# Substitutions in a minibinder against an archaeal DUF59 domain-containing protein

The target was a DUF59 domain-containing protein from Archaea.

Target sequence: MPMMTDLAEEVRKALAKLRNPVSNAPEIFLECDVVIEKMGENILHIILYARDPYSPKLLIYAEAAKRIASKTPGVAKVYVEVRNHFMAEQINLMLNG

Starting binder sequence: NREEEIKKAMSKLFEALYDLLKESDFENIKILEFEFNPKDASLVGVEVEVPKGASKKLKEKAEKLKKVHEEVKKELKEIFKKQ

Predicted starting complex, target first:
């Protein structure tokens, strides 16, 4: 069945649906380089590399990525990590704590 | 250390923002502007719109975010003024 062929690709498609309400652009991919790794059969690790190391919106995108990926059929657990950001340590604690 | 002071101020804003995000389904709020300029530590305003039927708790978190944003904006200005 299609959802079991590539969970990372299904999550990537779902993340692309989050659009800036003004520009209608896929905000997460414009603001981050996104890496999605499988850590287990139904477990994903999403790494967001910030293009702007000072953007306060990174927290918004990281939480959005966590929720969108968690709602994707076939995904049981999601870990979201932010890199290349001046507040990365705090953002990651908030997301995973 | 100015970097540590900036991080401490911004952590207050991030905590208030995360409290709001935890209370919301993303389709229920709009955050249109939210920018930080590291060269002068200026914090551009946040526009947060909550839906008309939003819970009391969501409205309270949105109002707290607005207050914290203004407090942090002032704090950042003072940090850079000392340099």
């Amino acid at each position: 069945m299609p959802m079991m062929t590539d969970l990372a690709e299904e999550v990537r498609k779902a993340l692309a649906k989050l659009r800036n309400p003004v520009s209608n652009a896929p905000e997460i991919f414009l603001e981050c380089d996104v890496v999605i790794e499988k850590m287990g059969e139904n477990i994903l690790h999403i790494i967001l590399y910030a293009r702007d190391p000072y953007s306060p919106k990174l927290l918004i995108y990281a939480e959005a990525a966590k929720r969108i990926a968690s709602k994707t059929p076939g995904v049981a657990k999601v870990y979201v990590e932010v890199r290349n950001h001046f507040m990365a340590e705090q953002i990651n604690l908030m997301l995973n704590g | 250390n100015r970097e540590e002071e900036i991080k401490k101020a911004m952590s207050k804003l991030f905590e208030a923002l995360y409290d709001l995000l935890k209370e919301s389904d993303f389709e229920n709020i709009k955050i249109l502007e939210f920018e930080f300029n590291p060269k002068d530590a200026s914090l551009v305003g946040v526009e947060v719109e909550v839906p008309k039927g939003a819970s009391k708790k969501l409205k309270e978190k949105a109002e707290k975010l607005k207050k914290v944003h203004e407090e942090v904006k002032k704090e950042l200005k003072e940090i850079f003024k000392k340099q």

All structures and binding changes described here were predicted by computation, and none was observed experimentally.

## p.Phe14Gln and p.Tyr18Met

This candidate was predicted to be about as good a binder as the reference, initially the starting design. In the binder's first helix, Phe14 had lain against target Pro56, Leu59, His85, Met87, Ile91 and Met94. Gln14 retained Leu59, Met87 and Met94 and hydrogen-bonded to the Pro56 backbone, perhaps offsetting its smaller reach. Met18 preserved the tyrosine's contacts with target Leu59, Glu63 and Met94, though not its hydrogen bond to the Met94 backbone. Neither substitution was kept.

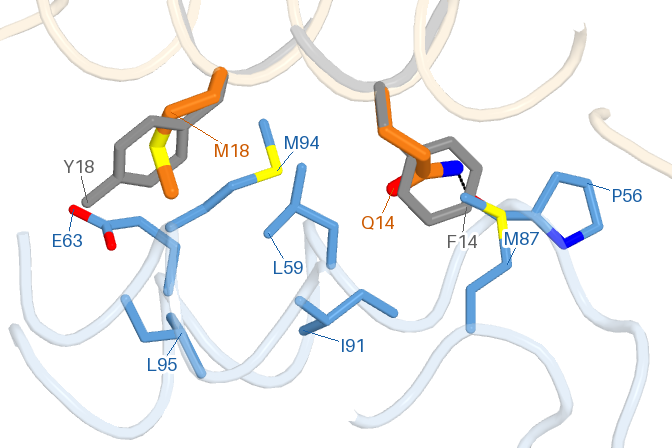
Binder p.Phe14Gln and p.Tyr18Met near target Pro56, Leu59, Glu63 and Met94, with old side chains in gray, new ones in orange and target residues in blue. Only one of the repeated predictions is pictured each time, with dashes for its possible hydrogen bonds; some don't hold up in repeat predictions, and the text doesn't count them.

## p.Glu35Asn

The predicted affinity of p.Glu35Asn was essentially that of the reference, which stayed in place. This binder loop residue only grazed target Pro56 in either form, so its charge appeared to matter little.

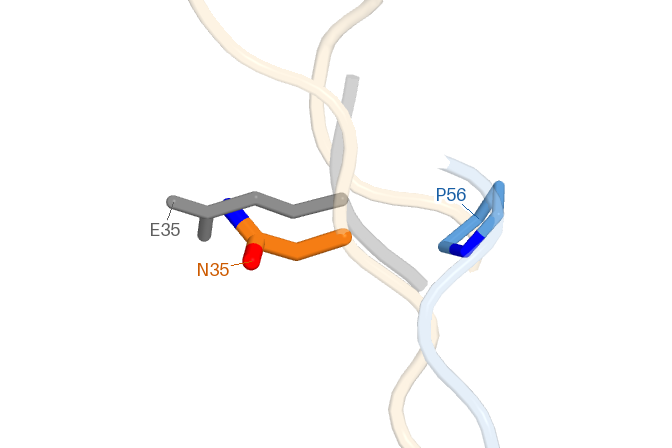
Binder p.Glu35Asn beside target Pro56.

## p.Leu17Ser and p.Phe36Met

For this pair, the computed verdict was much weaker binding, and it was discarded. Binder Leu17, in the first helix, had rested on target Leu59 and Ile60, whereas the small, polar serine made no lasting contact. In a binder loop, Met36 kept target Tyr54 but lost Pro56 and Phe86. Either loss of hydrophobic contact could have been responsible, and a new salt bridge from binder Glu33 to target Lys57 evidently did not compensate.

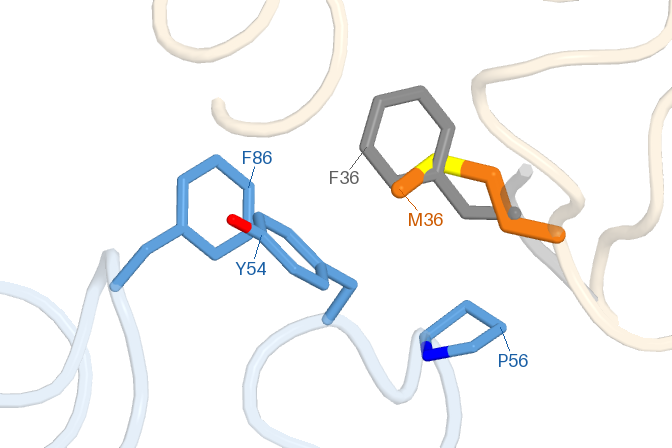
Binder p.Phe36Met with target Tyr54, Pro56 and Phe86.

## p.Phe14Tyr and p.Leu21Trp

Carrying these substitutions, the binder was severely impaired in predicted binding, and the reference stood. Tyr14 retained target His85, Met87 and Ile91 but left Pro56, Leu59 and Met94. Further along the helix, Trp21 still met target Ile60 and Glu63, but the backbone hydrogen bonds from binder positions 21 and 24 to target Arg67 disappeared. The added bulk may have unseated the helix, although this candidate could not separate the two substitutions.

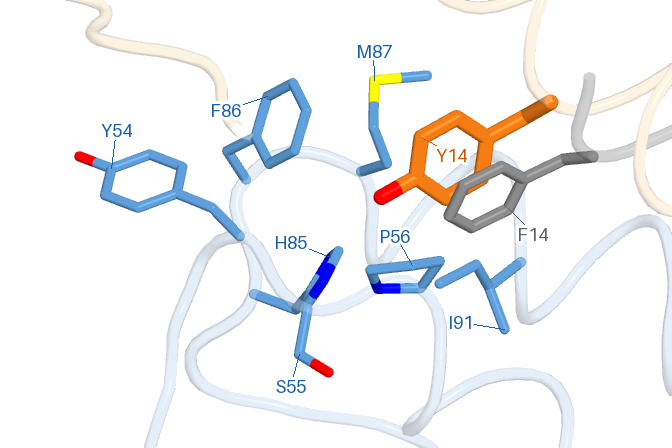
Binder p.Phe14Tyr with target Pro56, His85, Met87 and Ile91.

## p.Glu15Lys and p.Tyr18Asp

Prediction placed this candidate level with the reference, and it was not adopted. Lys15 only brushed target Met94, on which the glutamate had rested. Asp18 kept Met94 but lost the backbone hydrogen bond and target Leu59, and brought a negative charge close to target Glu63. Binder Leu21 gained contact with Leu59, but the contacts did not fully explain this tolerance.

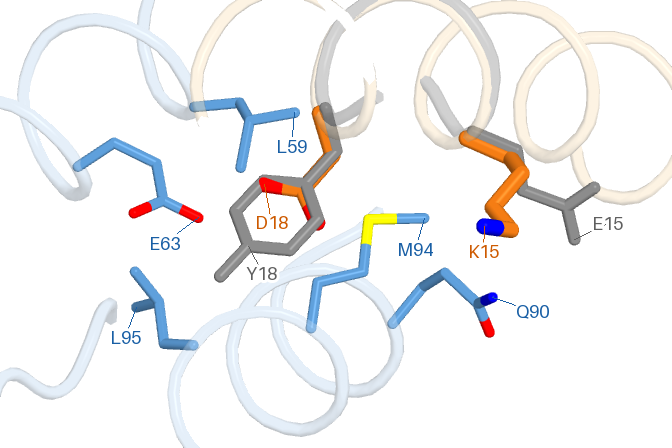
Binder p.Tyr18Asp and p.Glu15Lys near target Leu59, Glu63 and Met94.

## p.Asp25Pro and p.Lys73Ala

With these substitutions, the binder was expected to bind more tightly, and it became the reference. In the loop after the first helix, Pro25 lay against target Arg67, which the aspartate had scarcely reached. Binder Glu27 gained a salt bridge to Arg67 and contact with target Leu18, while the backbone bonds to Arg67 were lost. Proline restricts the backbone and may have set the loop in a favorable shape. Position 73, in the second helix, had no stable target contact in either form, but an indirect contribution could not be excluded.

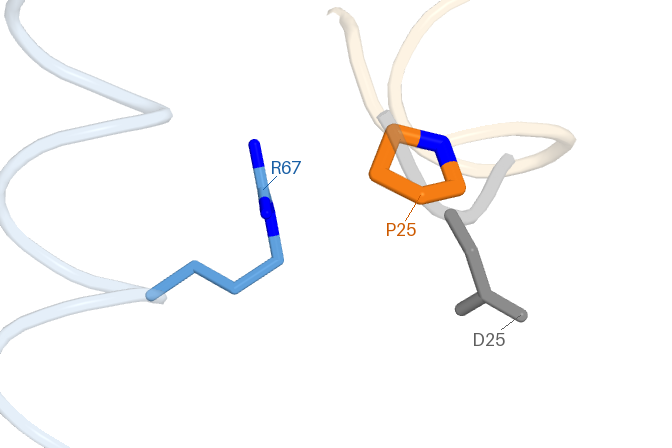
Binder p.Asp25Pro beside target Arg67.

## p.Phe36Gln

The p.Phe36Gln candidate was predicted to be a far worse binder than the reference and was dropped. The ring had covered target Tyr54, Pro56 and Phe86, and glutamine held none of them. Binder Pro25 also lost target Arg67. As the only substitution, it suggested that this ring-rich patch needed a large hydrophobic partner.

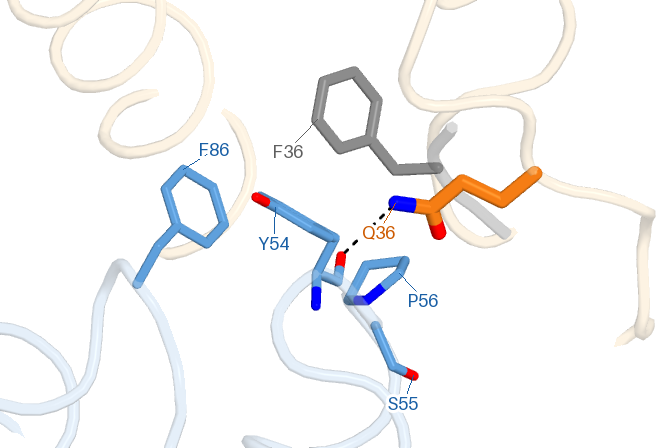
Binder p.Phe36Gln with target Tyr54, Pro56 and Phe86.

## p.Phe14Leu and p.Leu43Phe

Modelled affinity was lower with this pair, so the reference remained. Leu14 reached the same target residues as the phenylalanine, while binder loop position 43 lost its marginal contact with target Pro56. Elsewhere, target Arg67 lost both binder Pro25 and the salt bridge from binder Glu27. That shift might have explained the decline, but could not be assigned to either substitution.

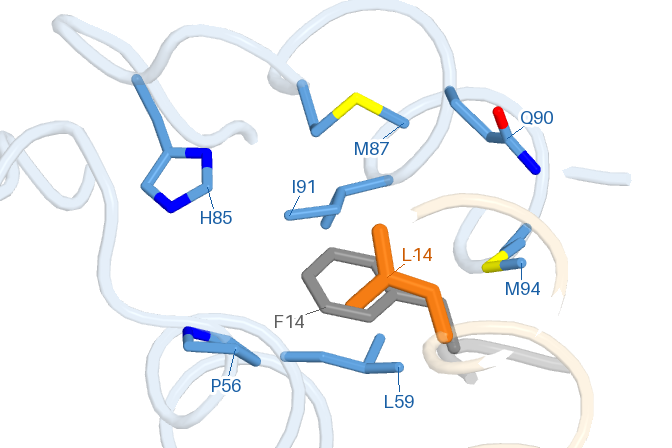
Binder p.Phe14Leu among target Pro56, Leu59, Met87, Ile91 and Met94.

## p.Phe34Met and p.Glu35Arg

The computed verdict here was no appreciable difference, and neither substitution was retained. Met34 replaced the binder loop's phenylalanine against target Pro56 and Lys57, suggesting that a flexible hydrophobic chain sufficed. Arg35 remained at the fringe of Pro56, again implying indifference to charge at that position.

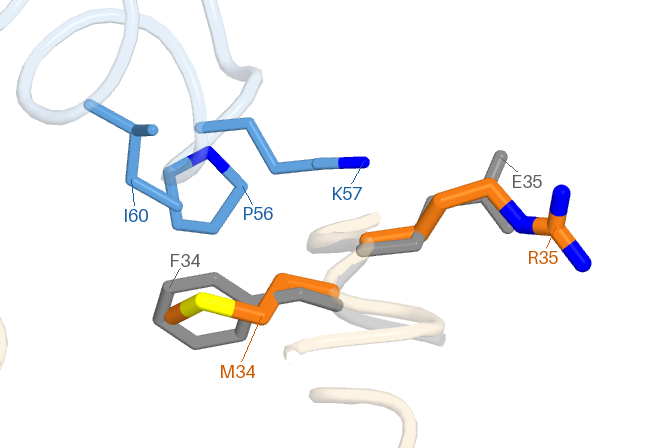
Binder p.Phe34Met and p.Glu35Arg near target Pro56, Lys57 and Ile60.

## p.Leu32Arg

Carrying p.Leu32Arg, the binder improved in predicted binding and became the reference. On the binder's first strand, leucine had skimmed target Val22, and arginine made no persistent contact. However, binder Phe26 gained target Asn20 and Pro21, and binder Lys30 gained Val22, while binder Ile31 left target Ile60. The benefit thus seemed indirect, arising from a closer fit of neighboring residues to this target loop.

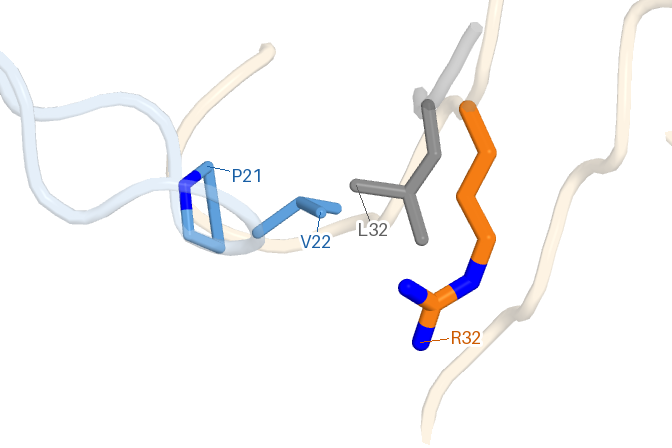
Binder p.Leu32Arg near target Pro21 and Val22.

## p.Phe14Tyr

On its own, p.Phe14Tyr was computed to stand level with the reference and was not kept. Tyrosine preserved the ring's hydrophobic contacts and added a hydrogen bond to the target Pro56 backbone. This pointed to Trp21, or the combination, as the cause of the earlier decline, although the reference had since changed.

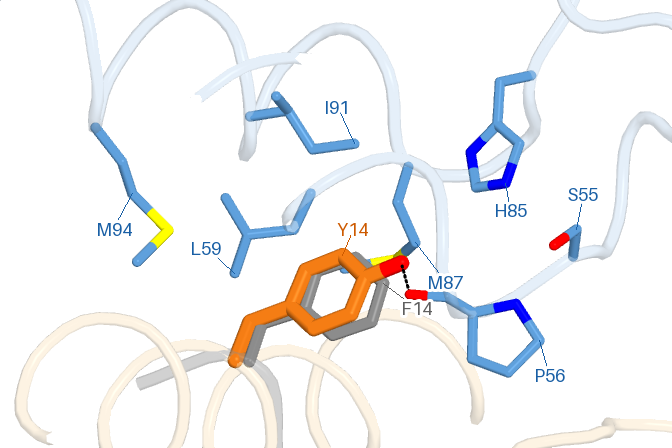
Binder p.Phe14Tyr among target Pro56, Leu59, Met87, Ile91 and Met94.

## p.Tyr18Met

With p.Tyr18Met, the binder was expected to bind about as tightly, leaving the reference unchanged. Methionine kept target Leu59, Glu63 and Met94 and gave up only Leu95. Like the earlier variants at binder position 18, it suggested that the aromatic ring was dispensable.

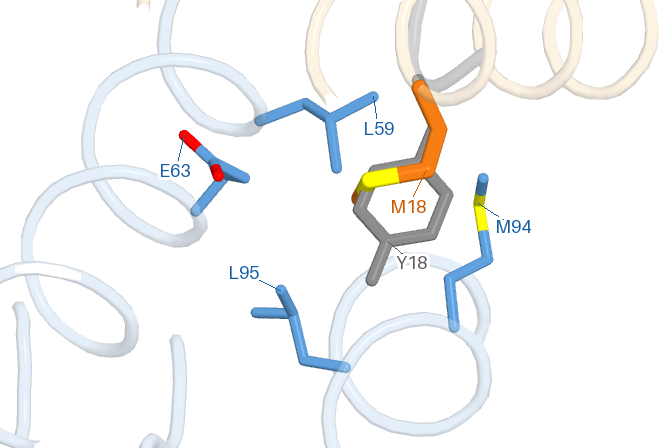
Binder p.Tyr18Met with target Leu59, Glu63, Met94 and Leu95.

## p.Pro25Leu and p.Pro38Ala

This candidate was predicted to be a much poorer binder than the reference and was set aside. Leu25 had only glancing contact with target Arg67 and Lys71, and binder Phe26 lost target Asn20 and Pro21. Ala38, in another binder loop, still met target Tyr54. Removing the prolines may have loosened either loop or both.

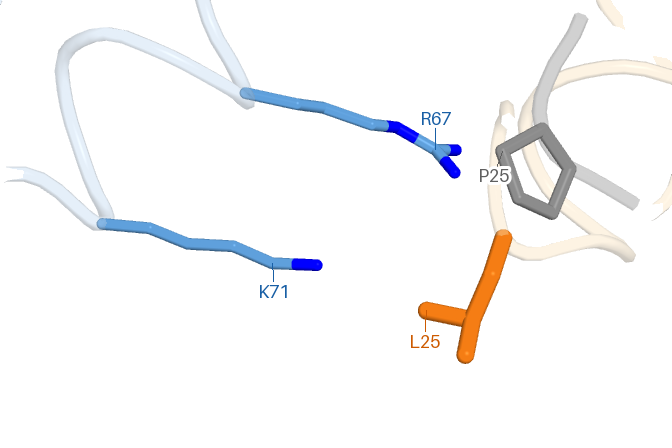
Binder p.Pro25Leu near target Arg67 and Lys71.

## p.Ser11His and p.Leu17Ala

Predicted affinity was far lower with this pair, which was also discarded. In the binder's first helix, His11 remained peripheral, near target Met87 and Met94. Ala17 lost target Leu59 and Ile60, as serine had. Shortening Leu17 was therefore the likelier cause, though it was never tested alone.

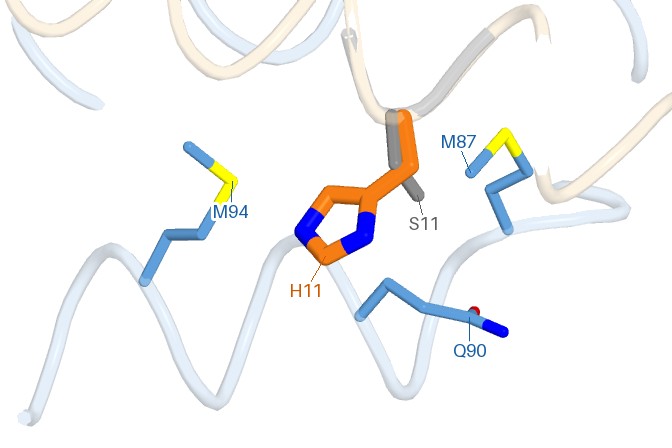
Binder p.Ser11His near target Met87, Gln90 and Met94.

## p.Glu27Lys and p.Arg32Lys

The computed verdict on these substitutions was weaker binding, and the reference held. Reversing the charge at binder position 27 removed the salt bridge to target Arg67 and the contact with target Leu18. Lys32 lightly touched target Val22, which binder Lys30 lost. The broken ion pair was a plausible cause, but position 32 may have contributed.

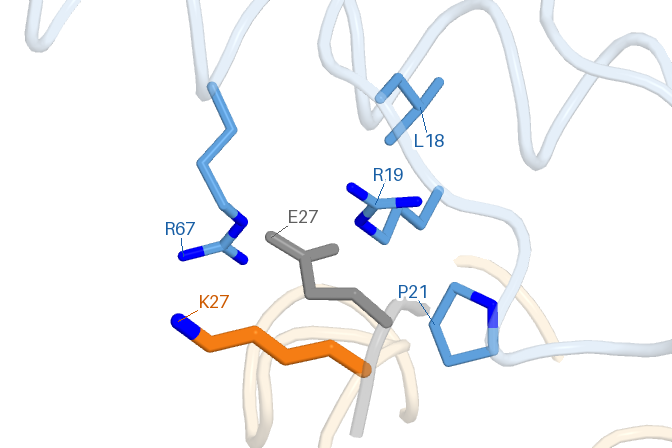
Binder p.Glu27Lys near target Leu18 and Arg67.

## p.Phe14Gln and p.Glu15Asp

Carrying this pair, the binder was greatly impaired in predicted binding and was not pursued. Gln14 again hydrogen-bonded to the target Pro56 backbone, but now lost Met87 and Met94 as well as Ile91. Asp15 traded a faint contact with Met94 for a hydrogen bond to target Gln90. Since Gln14 had been tolerated earlier, its effect seemed to depend on context, possibly including aspartate's poor helix-forming tendency.

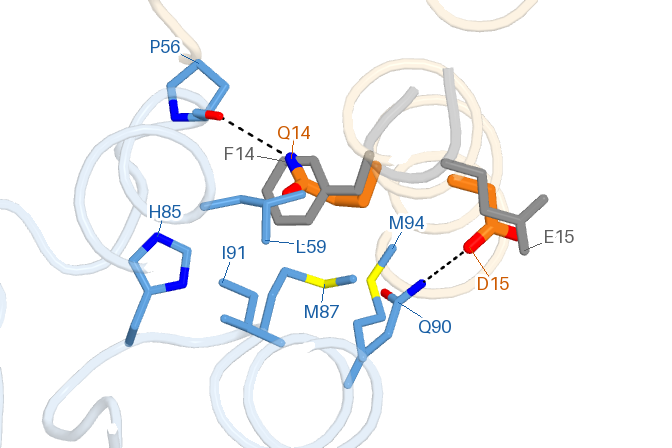
Binder p.Phe14Gln and p.Glu15Asp near target Pro56, Leu59, Met87, Gln90 and Met94.

## p.Asp40Lys and p.Leu65Phe

Prediction placed this candidate above the reference, and both substitutions were kept. Neither binder loop position 40 nor second-helix position 65 had a sustained target contact before or after. Binder Lys30 gained target Pro21, but the contacts offered little explanation for the improvement.

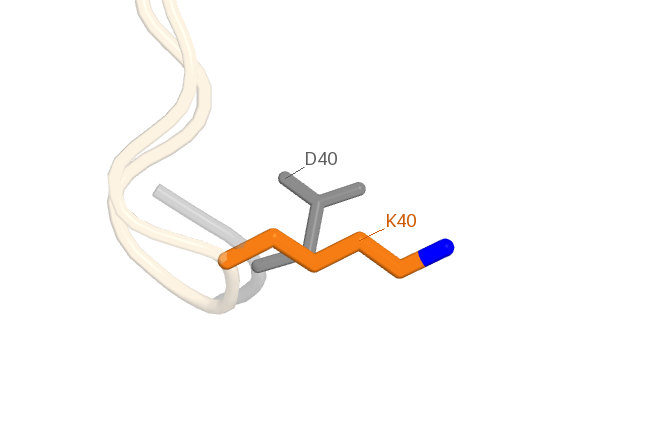
Binder p.Asp40Lys, with no target residue close enough to be drawn.

## The resulting design and the target's preferences

The best design carried p.Asp25Pro, p.Leu32Arg, p.Asp40Lys, p.Leu65Phe and p.Lys73Ala. It was predicted to bind far better than the starting design, with a confidently modelled interface.

Final binder sequence: NREEEIKKAMSKLFEALYDLLKESPFENIKIREFEFNPKKASLVGVEVEVPKGASKKLKEKAEKFKKVHEEVAKELKEIFKKQ

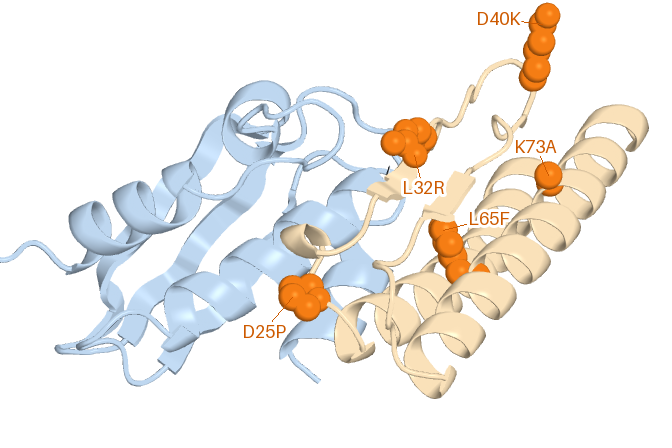
The final complex, with the target in pale blue, the binder in pale orange and side chains differing from the start as orange spheres.

The predictions favored a hydrophobic core of binder Phe36 against target Tyr54, Pro56 and Phe86, Leu17 and Leu21 along target Ile60 and its neighbors, and phenylalanine or tyrosine at position 14 between target Pro56 and Met94. Evidence was most direct for Phe36. Binder position 18 was permissive, position 34 accepted methionine, and position 35 tolerated varied charge.

At the edge, the predictions favored binder Pro25 and an acidic residue at position 27 against target Arg67, with Arg32 apparently helping Phe26 and Lys30 meet the target loop from Asn20 to Val22. They argued against glutamine at binder position 36 and, on evidence from paired substitutions only, against small residues at 17, tryptophan at 21, lysine at 27 and removing the prolines at 25 and 38 together. New hydrogen bonds did not reliably make up for lost hydrophobic contact.